# Mutating a minibinder against a PadR family regulator

The target is a PadR family transcriptional regulator from Actinomycetes.

Target sequence: MQEPTFLILTALAAEPAHGYGVIRAVETLSNGDVVLRPGTLYGALDRLAEQGLVEVDREEAIDGRLRRYYRLTDSGAAALAAQVARLRRNADAAEARLRRPAGGPALGPAQPGMA

Starting binder: SAERAAYIDRLDEAMARLDDYPSPVHRRVFRAYRRARRAAYAAAGVGEDDPQDEYIDFNPELFPLDVLRELVLTVERILGEHRRRERAARRRLQ

Here is the predicted structure of the unmutated complex.
């Protein structure tokens, strides 16, 4: 799962949003590091909908214009949770290695040799 | 390239308000986008179920220039046609 996809699912986990709302939420969640282009955002939402991870929550008519809101599905919530668990494991592994003395072996079943 | 960057900017401008358009217009735009995305995957040698296709989705500079140009022109035409119909309908109510 690419980081922009993770952030889109995270944004929709809080509440349903329209596409511009997702762009703003992703930018906020990433502290400005990820700024989605509208073209790529809507392409990603369409792909996620095809995968059953997001869906249309509601549509509102405003002056004859439609406002479409997207929401996270149960499958989308499960995919997000699985990715959170993966990221947490990787972060824990990196932190453990950063605490070790220079050149020391990592703890665990696979002990790398000093090169 | 400058030409590629200009098409990406035009795409972003056209798509920025896509949620404001009715469902039939939205669906026409997405059909055009899906065709362009599949062409970009084919040009990169990436299958539809390949994890690298998601990377291409977020990097429109990887789209072939002719694919990107046709997508932009198609999206602009679809949205422009709708805006013209909307203006004409409004004038009839005045």
């Amino acid at each position: 799962m690419q980081e922009p996809t993770f952030l889109i699912l995270t944004a929709l986990a809080a509440e349903p949003a329209h596409g511009y709302g997702v762009i703003r939420a992703v930018e906020t969640l990433s502290n400005g590091d990820v700024v989605l282009r509208p073209g790529t955002l809507y392409g990603a939402l369409d792909r996620l909908a095809e995968q059953g991870l997001v869906e249309v929550d509601r549509e509102e008519a405003i002056d004859g214009r439609l406002r479409r809101y997207y929401r996270l599905t149960d499958s989308g919530a499960a995919a997000l949770a699985a990715q959170v668990a993966r990221l947490r494991r990787n972060a824990d592994a990196a932190e453990a290695r950063l605490r070790r003395p220079a050149g020391g072996p990592a703890l665990g079943p696979a002990q790398p040799g000093m090169a | 390239s400058a030409e590629r960057a200009a098409y990406i900017d035009r795409l972003d401008e056209a798509m920025a308000r896509l949620d404001d358009y009715p469902s039939p217009v939205h669906r026409r735009v997405f059909r055009a986008y899906r065709r362009a995305r599949r062409a970009a995957y084919a040009a990169a040698g990436v299958g539809e179920d390949d994890p690298q296709d998601e990377y291409i989705d977020f990097n429109p500079e990887l789209f072939p220039l002719d694919v990107l140009r046709e997508l932009v022109l198609t999206v602009e035409r679809i949205l422009g046609e709708h805006r013209r119909r909307e203006r004409a309908a409004r004038r009839r109510l005045q």

All structures and binding effects described here are computed, not measured.

## 1. Y55->E

With Y55->E, predicted binding is about level with the starting binder, which remains the reference. Binder Y55, in helix 3, only grazes target Q2, and glutamate finds no lasting partner. The ring seems to contribute little in this pose.

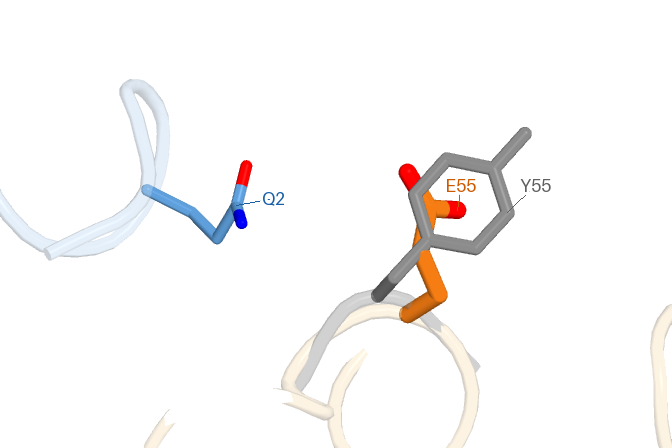
Y55->E beside target Q2, with the old side chain gray, the new one orange and the target residue blue. These views use one predicted model apiece and draw its polar contacts as dashes; the description keeps to bonds found in a majority of the models.

## 2. D20->E

D20->E comes out ahead in the prediction and becomes the reference. In helix 1, binder D20 lies against target R65, shares a backbone hydrogen bond with L66 and forms a salt bridge with R67. Glutamate gives up the last two and bridges to R65, which its extra methylene may help it reach. Binder R38 also gains a salt bridge to target E50.

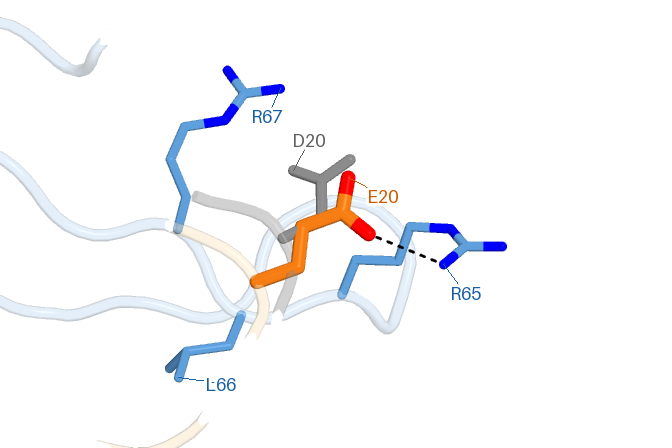
D20->E with target R65, L66 and R67.

## 3. D12->W

The D12->W variant is predicted to bind far worse. Binder D12, in helix 1, rests on target R37 and P38, pairs with the arginine's charge and hydrogen-bonds to the G39 backbone. Tryptophan keeps the packing but loses both polar interactions, suggesting that bulk cannot replace them.

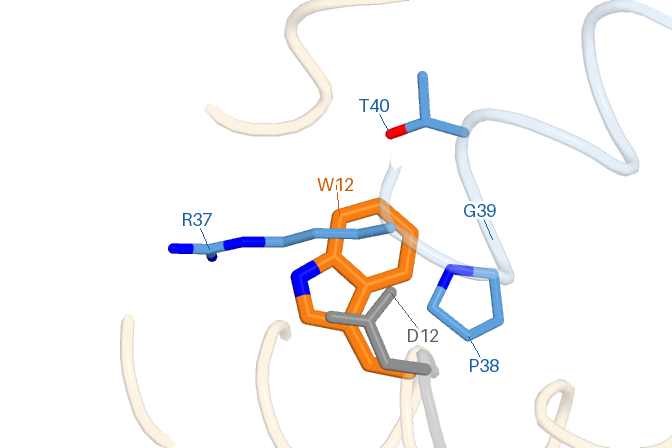
D12->W with target R37, P38, G39 and T40.

## 4. E48->L

E48->L leaves predicted binding essentially unchanged and is not kept. This binder loop residue only brushes target R47, and leucine makes no steady contact, as befits a position at the rim of the interface.

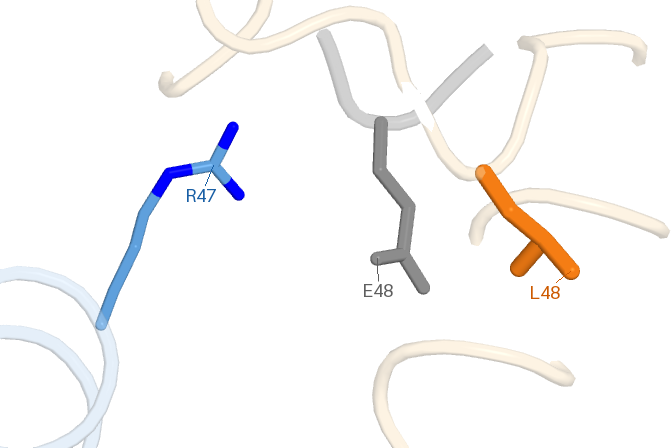
E48->L near target R47.

## 5. D12->M, P22->W, H26->Y and F58->N

Together, D12->M, P22->W, H26->Y and F58->N score far below the reference. The model cannot place this variant reliably, so its contacts are unknown. In the reference, binder P22 is peripheral, H26 contacts target R68 and Y70, and binder F58 nestles among target P4, T5, T40 and A44. Losing the binder's D12 carboxylate may contribute, but no mutation is isolated.

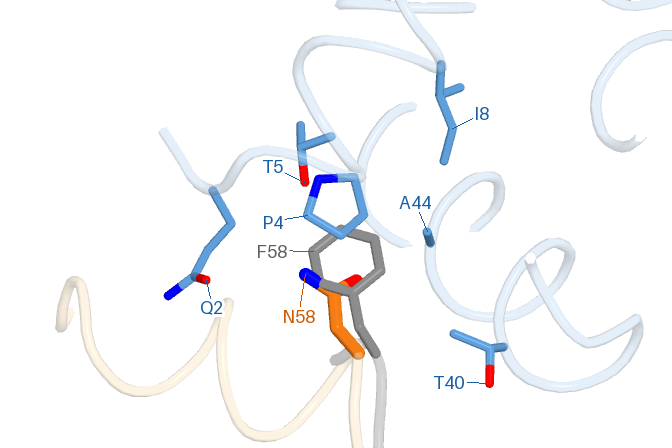
F58->N with target Q2, P4, T5, I8, T40 and A44.

## 6. D19->Y

Predicted binding is weaker with D19->Y. Binder D19, in helix 1, hydrogen-bonds to target Y42, Y70 and the G19 backbone, while its own backbone pairs with that of target R68. Tyrosine loses this network and merely skims the surface. Its ring is probably too large for a site that suits a compact hydrogen-bond acceptor.

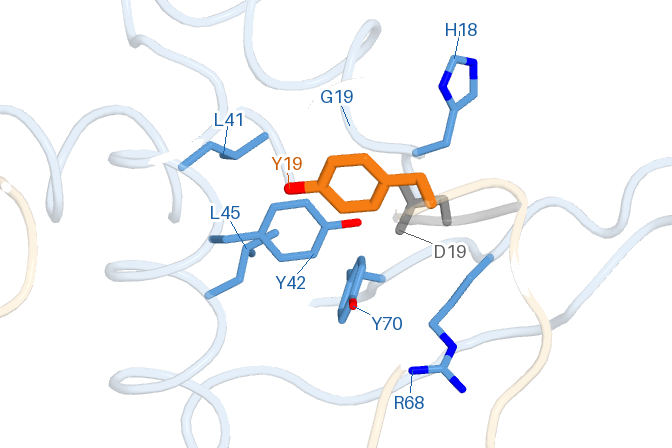
D19->Y with surrounding target residues, including G19, Y42, R68 and Y70.

## 7. P22->L, R34->Y, E54->Y and F58->W

The combination of P22->L, R34->Y, E54->Y and F58->W comes out far behind in the prediction. No trustworthy pose emerges. The mutations remove binder R34, which forms a salt bridge with target D46, and binder E54, which hydrogen-bonds to target Q2 and T5. They also alter a binder loop and enlarge the ring at position 58, so the cause remains open.

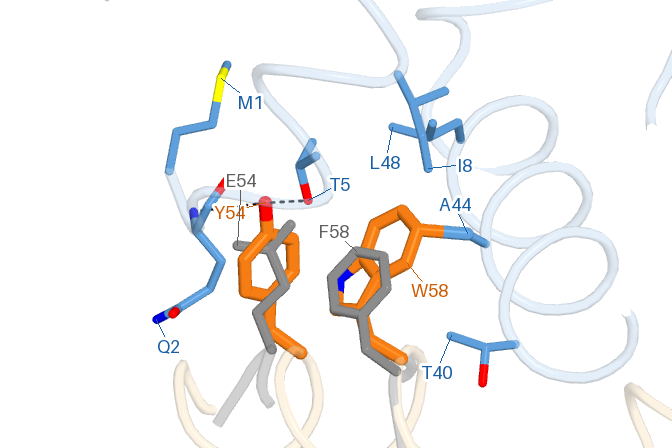
F58->W and E54->Y with nearby target residues, including Q2, T5, T40 and A44.

## 8. L18->F

L18->F is predicted to stabilize the complex greatly, and it joins E20 in the new reference. Both side chains reach from helix 1 to target Y42, but phenylalanine may offer that tyrosine a broader, aromatic surface.

Contacts shift elsewhere too. Binder Y55 meets target P4 and binder N59 hydrogen-bonds to target T40, while binder H26 loses its bond to target Y70. The gain may therefore be partly indirect.

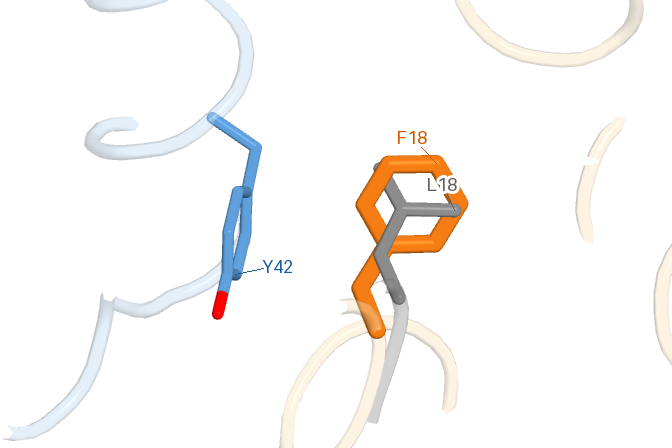
L18->F beside target Y42.

## 9. E20->L, R37->L, F58->L and N59->L

The variant carrying E20->L, R37->L, F58->L and N59->L is predicted to bind much worse. Binder residue 20 moves from target R65 to R67, and binder residue 37 still touches target R47 but loses its salt bridge to E50. Binder L58 has no steady contact, and L59 cannot keep the side-chain hydrogen bond to target T40. Lost polar pairing plausibly matters, though the four effects cannot be separated.

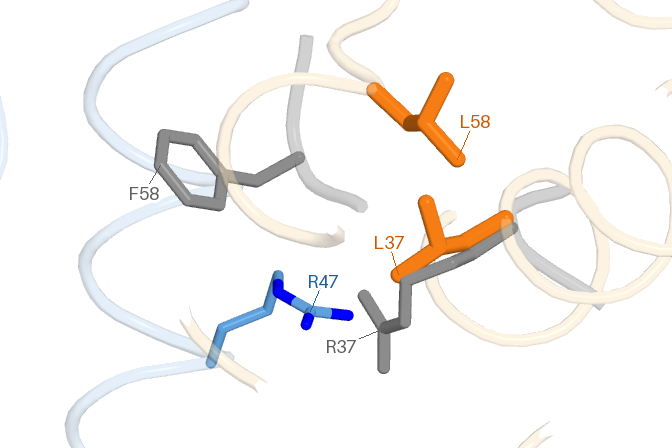
F58->L and R37->L near target R47, with the old binder superimposed on the new pose.

## 10. R34->Y

On its own, R34->Y scores below the reference. The binder's helix 2 arginine forms a salt bridge with target D46, whereas tyrosine only grazes target E50. This acidic patch appears to prefer a positive charge, which may also account for part of the decline in variant 7.

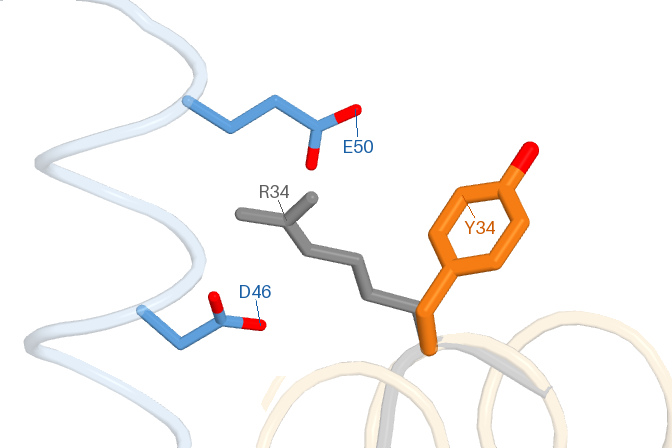
R34->Y with target D46 and E50.

## 11. D12->M

D12->M is predicted to destabilize the complex severely. Methionine lies against target R37, P38 and G39, but makes neither the salt bridge nor the hydrogen bond of aspartate. A flexible chain thus fares like the rigid tryptophan, pointing to the missing carboxylate as the shared problem.

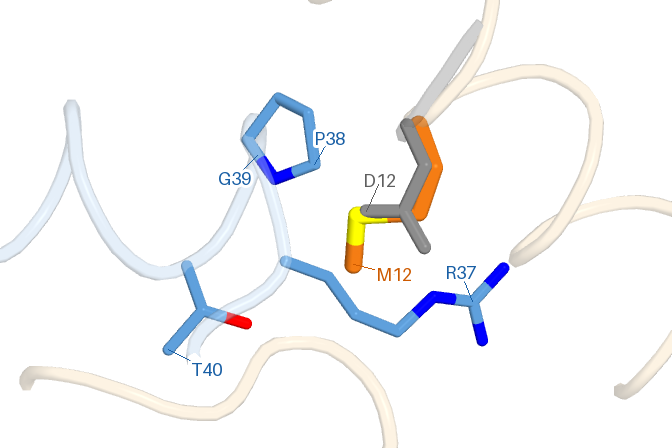
D12->M with target R37, P38, G39 and T40.

## 12. E20->G, F30->E, R34->P and N59->M

Predicted binding is far weaker with E20->G, F30->E, R34->P and N59->M. Glycine scarcely reaches target R65, and methionine loses the bond to target T40. Binder residue 30 trades packing against target Y42 and D46 for a salt bridge with R68. Proline touches target D46 without pairing with its charge and may distort helix 2. The new salt bridge evidently does not offset the other changes.

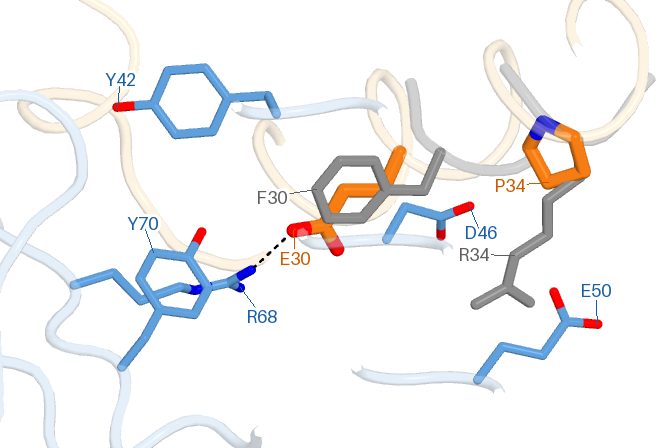
F30->E and R34->P with target Y42, D46, E50, R68 and Y70.

## 13. F58->L

F58->L alone scores about level with the reference and is not adopted. In helix 3, phenylalanine lies against target G43, A44 and R47, while leucine settles on target Q2 and P4. Binder N59 loses target T40, but binder E54 gains target M1. These exchanges seem to balance, so this mutation alone is unlikely to explain variant 9.

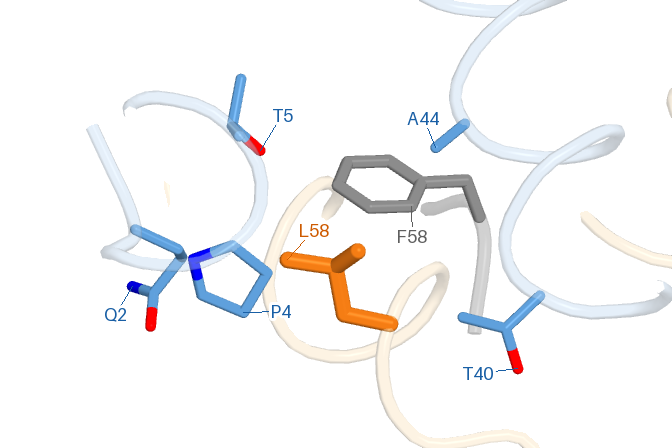
F58->L with target Q2, P4, T5, T40 and A44, the old binder overlaid on the new pose.

## 14. D57->N

D57->N makes little difference to predicted binding, and the reference stands. This helix 3 residue stays against target R47 but loses its salt bridge. Unlike the charge at binder position 12, this one appears dispensable.

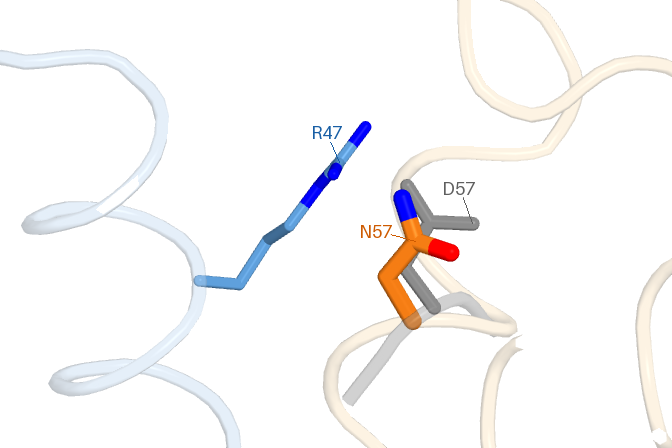
D57->N beside target R47.

## 15. D12->Q, F30->Y, N59->T and E61->L

Combining D12->Q, F30->Y, N59->T and E61->L puts the variant far behind in the prediction. Its placement is too uncertain to read contacts from. Binder D12 and E61 both form salt bridges with target R37 in the reference, so neutralizing them is a plausible cause, although the other two mutations may contribute.

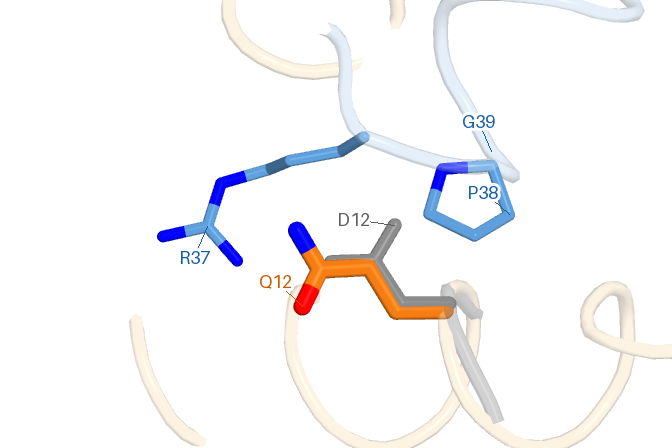
D12->Q with target R37, P38 and G39, the variant overlaid on the reference pose.

## 16. F58->I

The F58->I variant is predicted to bind about as well as the reference, which is retained. Isoleucine keeps contact with target R47 but gives up G43 and A44. As with leucine, the result suggests that binder position 58 does not need an aromatic ring.

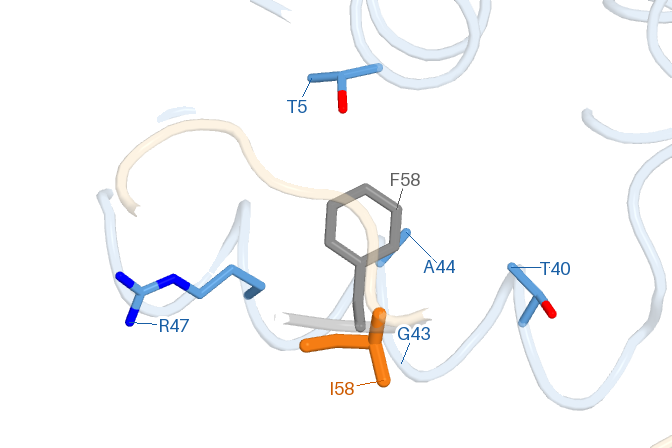
F58->I with target T5, T40, G43, A44 and R47.

## 17. R4->I, S23->A, D53->A and F58->L

With R4->I, S23->A, D53->A and F58->L, predicted binding is stronger, and all four enter the reference. Binder positions 4 and 53 have no steady target contact before or after. Binder A23 loses serine's hydrogen bonds to target E59 and R68, and binder L58 again rests on target Q2 and P4. Elsewhere, binder D19 meets target H18, and binder R38 bridges to target E50.

Since F58->L alone is neutral, the gain probably involves the other mutations, but the contacts do not clearly explain it.

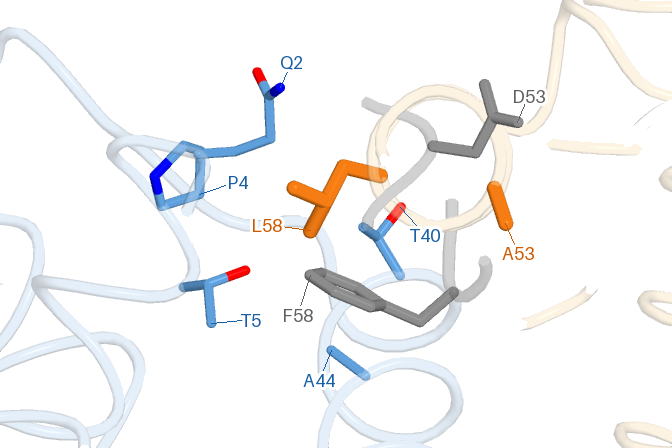
F58->L and D53->A with target Q2, P4, T5, T40 and A44, the old binder superimposed on the new pose.

## The final design

Variant 17 is the best overall and is predicted to bind far better than the start, with a confidently modelled interface. It carries R4->I, L18->F, D20->E, S23->A, D53->A and F58->L.

Final binder: SAEIAAYIDRLDEAMARFDEYPAPVHRRVFRAYRRARRAAYAAAGVGEDDPQAEYIDLNPELFPLDVLRELVLTVERILGEHRRRERAARRRLQ

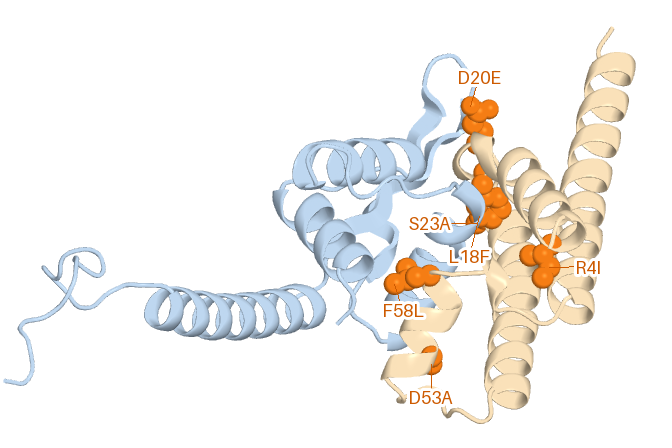
The final complex, with the target pale blue, the binder pale orange and side chains that differ from the start as orange spheres.

## What this target wants from a binder

In binder helix 1, the predictions favor two compact carboxylates: D12 for target R37 and the G39 backbone, and D19 for target Y42 and the G19 backbone. They also prefer phenylalanine at binder position 18, against target Y42, and glutamate at 20, near target R65.

In helix 2, they favor arginine at position 34, which joins binder R37 and R38 opposite the acidic patch of target D46 and E50. Binder F30 adds packing against target Y42, though its contribution is not isolated. Helix 3 appears more forgiving: position 58 accepts phenylalanine, leucine or isoleucine, and position 57 can lose its charge.

The predictions argue against bulky or hydrophobic replacements at binder positions 12, 19 and 34, and against removing several charged contacts at once.